Student: The target is a bacterial DUF2750 domain-containing protein. What is its binding site like?

Tutor: It is mostly helical and rich in acidic side chains, with a hydrophobic patch of leucine, alanine and phenylalanine. All the structures and binding outcomes we discuss are computed, not measured.

Student: Here is the target sequence: MPELRQEYLDILEKREWSVSSYTDDGRVEIEWYSPAGEDFIICVGVEKFPDEVLDYSDSFDVDEHIAMWIETKQNGTHGVPGARQIVHDAEEIEKELDELAFELQEAERKLWLTGITAPSAR

And here is the starting minibinder: GRLSPMEMLRIMKRIYHKIMKGRLADPEEIARLVDRMLELKADVLEALQSDDEERRRQAEVVAARHRKFLRELFAKLAQ

Co-folded model of the target and the binder:
């Protein structure tokens, strides 16, 4: 089973993301604790991890995330933050995903410049 | 004020998702948002030529996403 490179693990740790599991199909589950106190979890491929996170960040729809949270709270959630907090939380998740993705891209570029990895064809 | 590359990217993604997920019924609003997406190219090109190395590097990532978003957006609208 492939595992994340240490350079990527160091970035995750610095940004307070945890690796929660590796899957049998070559993916990794990482999680980040949002300002509202929710575990935000993504599951992306280990191979080309920086590109996988960037693609995930492209797909993250802040308005859809807000709508999902509102629906969940209406359908029997426990303890409920206010609407301003929900919006703030989704915006902070978007910001963190973008920042993580950019930092991983820079780390991959440095590895490429040293001859350790090949440039992504994205 | 001048947009950071991260701000450019966030604007691009919000436009992209509104159009791709069919949230807008008004053709005039869709056209206005497509125009706004296209106008961001000037901001991306300026950032790519900035004296600030960090701004240039971030702009390179954003430029690639801008091309991807436009390609997918126009493919959707051609349907």
């Amino acid at each position: 089973m492939p595992e994340l490179r240490q350079e990527y693990l160091d970035i995750l740790e610095k940004r307070e993301w945890s690796v929660s599991s590796y899957t049998d199909d070559g993916r990794v589950e990482i999680e980040w604790y949002s300002p509202a106190g929710e575990d935000f979890i993504i599951c992306v491929g280990v191979e080309k991890f920086p590109d996988e996170v960037l693609d995930y960040s492209d797909s993250f729809d802040v308005d859809e995330h807000i709508a999902m949270w509102i629906e969940t709270k209406q359908n029997g959630t426990h303890g409920v933050p206010g609407a301003r907090q929900i919006v703030h939380d989704a915006e902070e998740i978007e910001k963190e995903l973008d920042e993580l993705a950019f930092e991983l891209q820079e780390a991959e570029r440095k590895l490429w410049l040293t001859g350790i990895t090949a440039p992504s064809a994205r | 004020g001048r947009l950071s590359p991260m701000e450019m990217l966030r604007i691009m993604k919000r436009i992209y998702h509104k159009i791709m997920k069919g949230r807008l019924a008004d053709p005039e609003e869709i056209a206005r948002l497509v125009d706004r997406m296209l106008e961001l190219k000037a901001d991306v090109l300026e950032a790519l030529q900035s004296d600030d190395e960090e701004r240039r590097r971030q702009a390179e990532v954003v430029a690639a996403r801008h091309r991807k978003f436009l390609r997918e957006l126009f493919a959707k609208l051609a349907q």

The first design makes Arg65His in binder helix 3. The arginine rests against target Leu54 and forms salt bridges with Asp55 and Asp58. What happens?

Tutor: Predicted binding is reduced, so the start remains the incumbent, our best design so far. No reliable pose emerges. Histidine, shorter and mostly neutral, probably cannot replace those salt bridges.

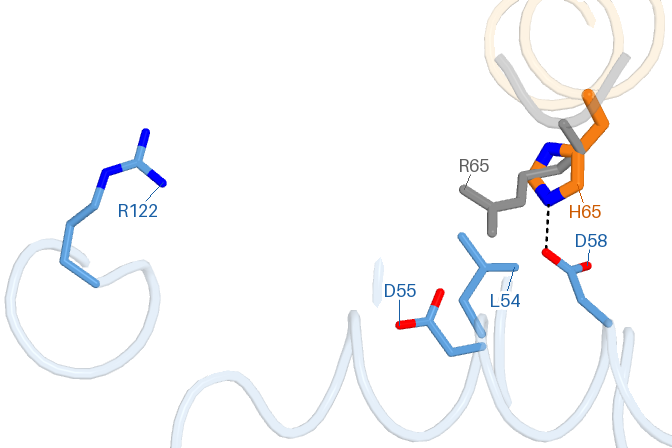
Arg65His near target Leu54, Asp55 and Asp58, with the old side chain gray, the new one orange and target residues blue. Dashes in these pictures mark polar contacts in a single prediction; the description keeps to bonds found in a majority of the models.

Student: What about Lys21Gly, in helix 1? The lysine pairs with target Asp61 and Glu64.

Tutor: Predicted binding is unchanged, and the incumbent stays. Glycine makes no lasting contact, so these salt bridges seem dispensable.

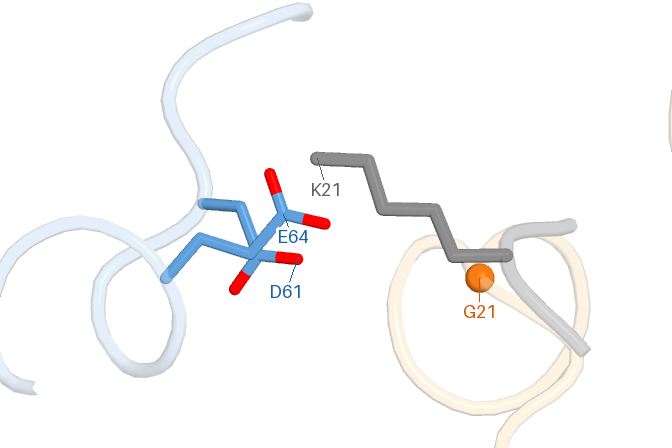
Lys21Gly beside target Asp61 and Glu64.

Student: Suppose that lysine changes through Lys21Asn, together with Arg57Asn in helix 3. The arginine pairs with target Glu106 and lies near Arg109.

Tutor: This improves predicted binding and becomes the incumbent. Asn21 only grazes target Asp61, and Asn57 rests against target Arg109. Binder Val61 gains contact with target Gln105, while binder Arg23 loses its bridge to Asp61. Relieving repulsion from Arg109 may help, but neither mutation is tested alone.

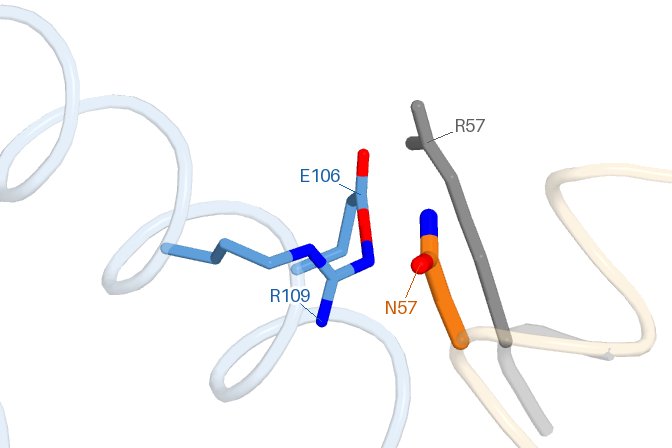
Arg57Asn beside target Glu106 and Arg109.

Student: How does Phe69Asn fare? This helix 3 ring lies against target Asp58.

Tutor: Predicted binding is greatly reduced, and the binder cannot be placed with confidence. The ring may supply packing, at the interface or within the binder, that a small polar residue cannot.

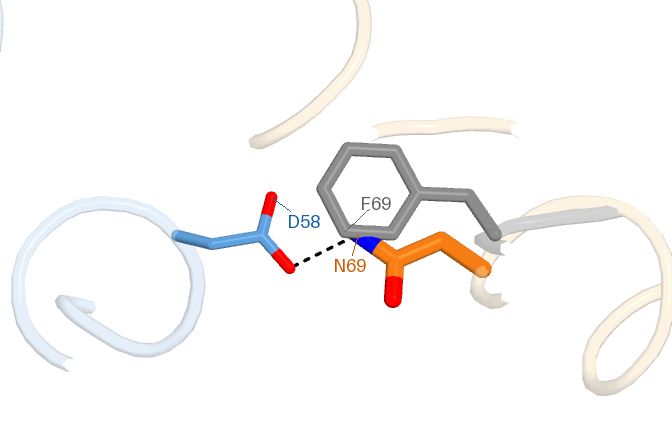
Phe69Asn beside target Asp58.

Student: Next is Asn21Lys with Leu24Ala. The asparagine grazes target Asp61, and the loop leucine has no stable target contact.

Tutor: Predicted binding is improved, and both mutations enter the incumbent. Lys21 bridges to target Asp61 and Glu64 again, binder Arg23 regains Asp61, and Ala24 stays off the target. The restored charges are a tempting explanation, but removing this lysine earlier made little difference, so the loop mutation may contribute.

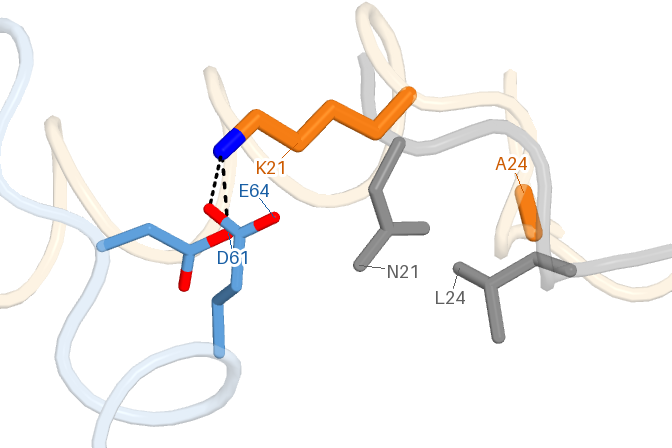
Asn21Lys and Leu24Ala with target Asp61 and Glu64.

Student: And Arg14Asn with Arg23His? Arg14, in helix 1, touches target Val62 and pairs with Glu94. Arg23, in the loop, pairs with target Asp61.

Tutor: The pair sharply reduces predicted binding. Asn14 loses hold of the target, and His23 only brushes Asp61. Losing positive charge against an acidic surface is a likely cause, though the mutations' shares cannot be separated.

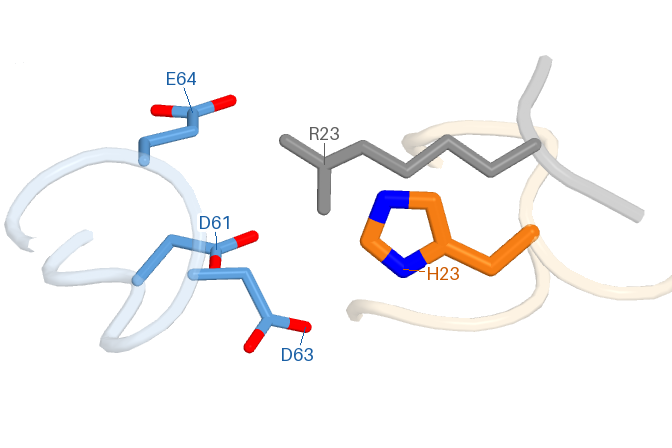
Arg23His near target Asp61, Asp63 and Glu64.

Student: What does Lys21Gly do in the present incumbent, where the lysine again bridges to target Asp61 and Glu64?

Tutor: It leaves predicted binding unchanged, so Lys21 stays. Those contacts vanish with glycine, perhaps at little cost because exposed charges are about as well satisfied by water.

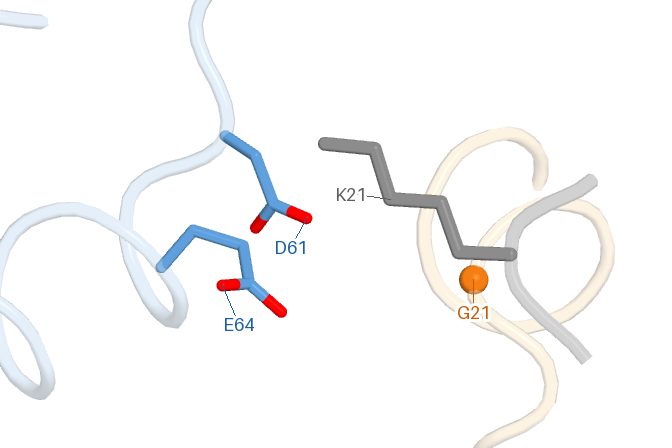
Lys21Gly with target Asp61 and Glu64.

Student: Consider Arg10Pro, in helix 1, where the arginine leans on target Glu94.

Tutor: Predicted binding is strongly reduced, with no dependable pose. Proline lacks the backbone hydrogen that a helix uses for bonding, so it probably distorts helix 1.

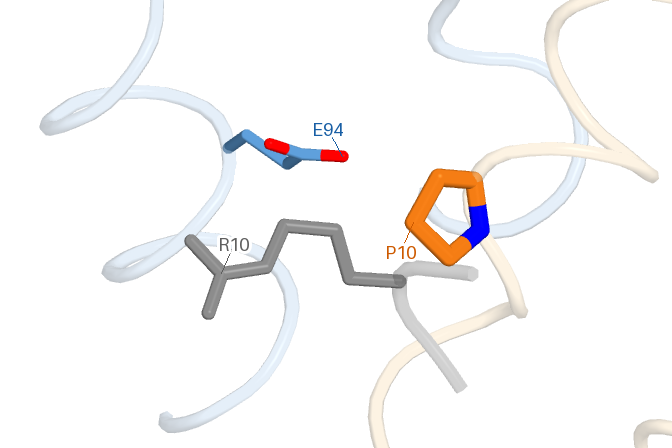
Arg10Pro, laid onto the earlier design's pose, near target Glu94.

Student: What about Met6Phe with Arg23Glu? The helix 1 methionine lies against target Asp98, Glu99 and Phe102, and the arginine pairs with target Asp61.

Tutor: There is a large reduction in predicted binding, and the pose is uncertain. Glutamate could repel Asp61, and a rigid ring might not fit where flexible methionine does. Either or both could be responsible.

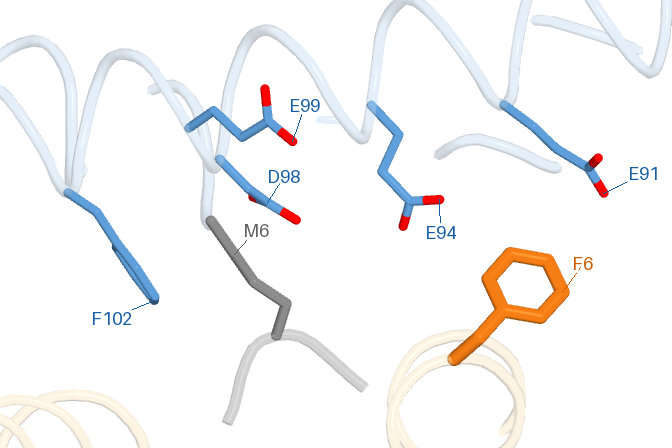
Met6Phe, laid onto the earlier design's pose, near target Asp98, Glu99 and Phe102.

Student: Another design combines Arg14Phe and Val62Met. Binder Arg14 meets target Val62 and Glu94, while the binder's own Val62, in helix 3, touches target Phe102.

Tutor: Predicted binding is much reduced, leaving no trustworthy contacts to inspect. The cause may be the lost bridge to Glu94, crowding by the longer methionine, or both.

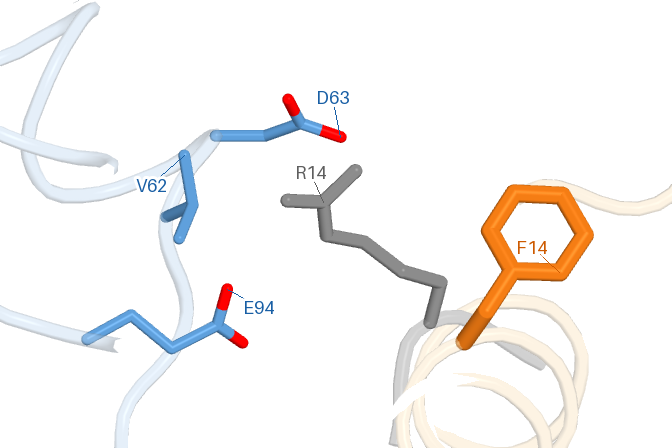
Arg14Phe near target Val62, Asp63 and Glu94.

Student: And Arg14Leu with Lys68Phe? Arg14 has those same partners, and Lys68, in helix 3, forms a salt bridge with target Asp58.

Tutor: Here too predicted binding is greatly reduced, without a reliable pose. Hydrophobic side chains cannot pair with the acids, which plausibly matters. However, each Arg14 replacement comes with another mutation, so its own importance is unproven.

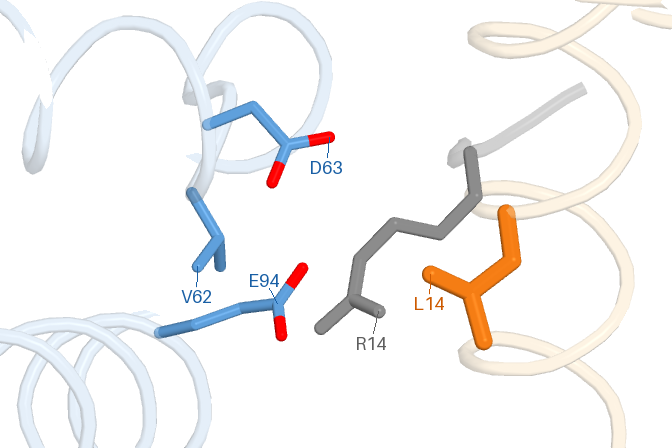
Arg14Leu near target Val62, Asp63 and Glu94.

Student: How about Val61Phe? This helix 3 valine sits against target Leu54, Phe102 and Gln105.

Tutor: Predicted binding is greatly improved, making this the incumbent. Phe61 keeps those neighbors and also reaches target Ala101, so the ring probably fills the hydrophobic patch more completely. In helix 1, Leu9 now touches target Asp98, Lys13 gains a hydrogen bond to target Ser57, and His17 gains one to the backbone of target Phe60. Meanwhile, binder Met6 loses target Phe102, and binder Arg65 loses its bridge to target Asp55.

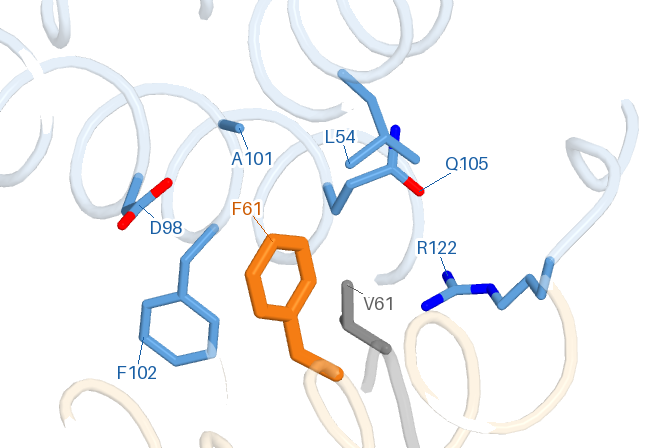
Val61Phe among target Leu54, Ala101, Phe102 and Gln105.

Student: What follows from Glu54Gly? This helix 3 glutamate only skims target Phe102.

Tutor: Predicted binding is unchanged, and the incumbent stands. Glycine has no persistent target contact, and there was apparently little to lose.

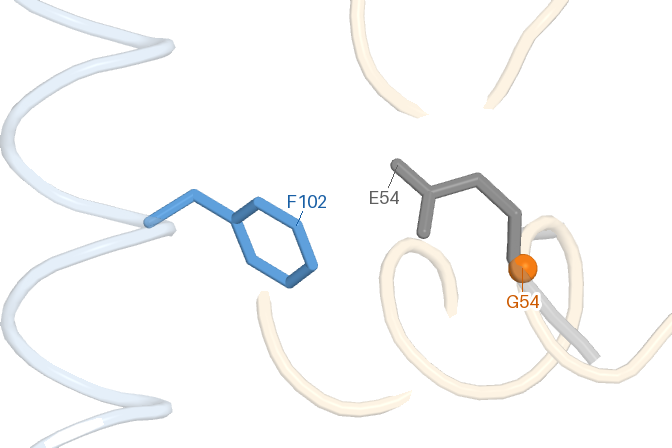
Glu54Gly near target Phe102.

Student: Take Ile15Asp with Lys21Asn, both in helix 1. The isoleucine has no regular target contact, and the lysine pairs with target Asp61 and Glu64.

Tutor: With predicted binding unchanged, neither mutation is kept. Asp15 stays off the target, and Asn21 hydrogen-bonds to Asp61. This fits a tolerant position 21.

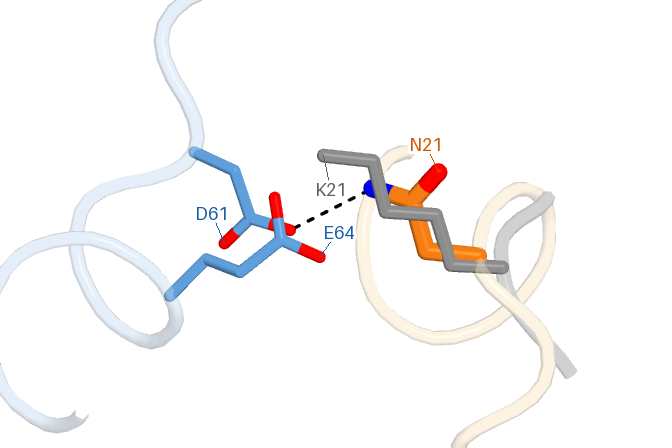
Lys21Asn beside target Asp61 and Glu64.

Student: What of Arg10Tyr with Gln58Val? The arginine touches target Glu94 and the like-charged Lys95, and the helix 3 glutamine touches target Phe102.

Tutor: Predicted binding is essentially unchanged, so the incumbent holds. Tyr10 lies against target Glu91 and Glu94, hydrogen-bonding to Glu91, and Val58 still meets Phe102. Binder Met6 regains Phe102, and Lys13 adds a bridge to target Glu94, yet these contacts bring no clear advantage. Tolerance of tyrosine suggests that proline's problem lies in the backbone.

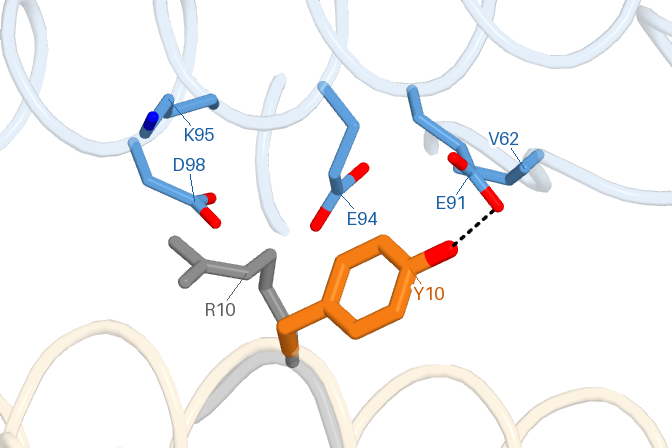
Arg10Tyr near target Glu91, Glu94 and Lys95.

Student: And Arg23Asn alone, replacing the loop arginine that pairs with target Asp61?

Tutor: It leaves predicted binding unchanged and is not carried forward. Asn23 makes no stable contact, so the bridge looks optional here. The earlier losses involving position 23 may therefore reflect the accompanying mutations or the particular replacements.

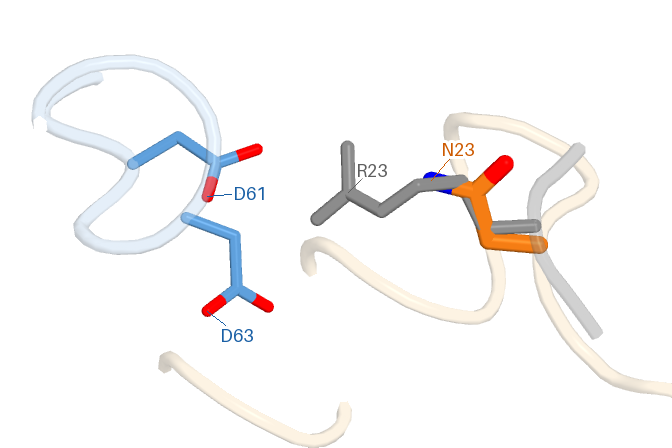
Arg23Asn near target Asp61 and Asp63.

Student: Which design ranks highest overall?

Tutor: The one carrying Leu24Ala, Arg57Asn and Val61Phe, whose predicted binding is greatly improved over the start. Its sequence is: GRLSPMEMLRIMKRIYHKIMKGRAADPEEIARLVDRMLELKADVLEALQSDDEERRNQAEFVAARHRKFLRELFAKLAQ

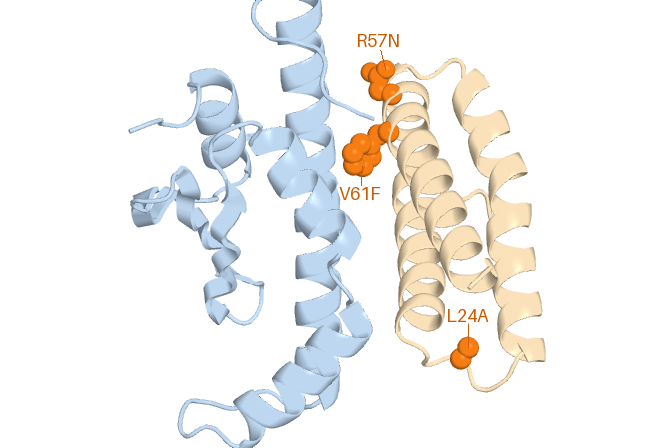
The whole final complex, with the target pale blue, the binder pale orange and side chains that differ from the start as orange spheres.

Student: So what does this target want from a binder?

Tutor: The predictions favor a large aromatic side chain at binder position 61, against target Leu54, Ala101, Phe102 and Gln105. Around target Asp58, they favor a long positive side chain at 65 and a ring at 69. Single mutations support all three choices. Keeping binder Met6, Arg14 and Lys68 looks prudent, though the evidence comes from paired mutations, and Arg14 has no steady contact in the best design. Binder Lys13 and His17 hydrogen-bond to the target backbone, but neither is varied.

A neutral residue at binder position 57, near target Arg109, may help. Positions 21 and 54 tolerate glycine, and 23 tolerates asparagine, so not every salt bridge needs preserving. The predictions argue against proline within helix 1, a small polar residue at 69 and, more tentatively, removing several positive charges that face this acidic site.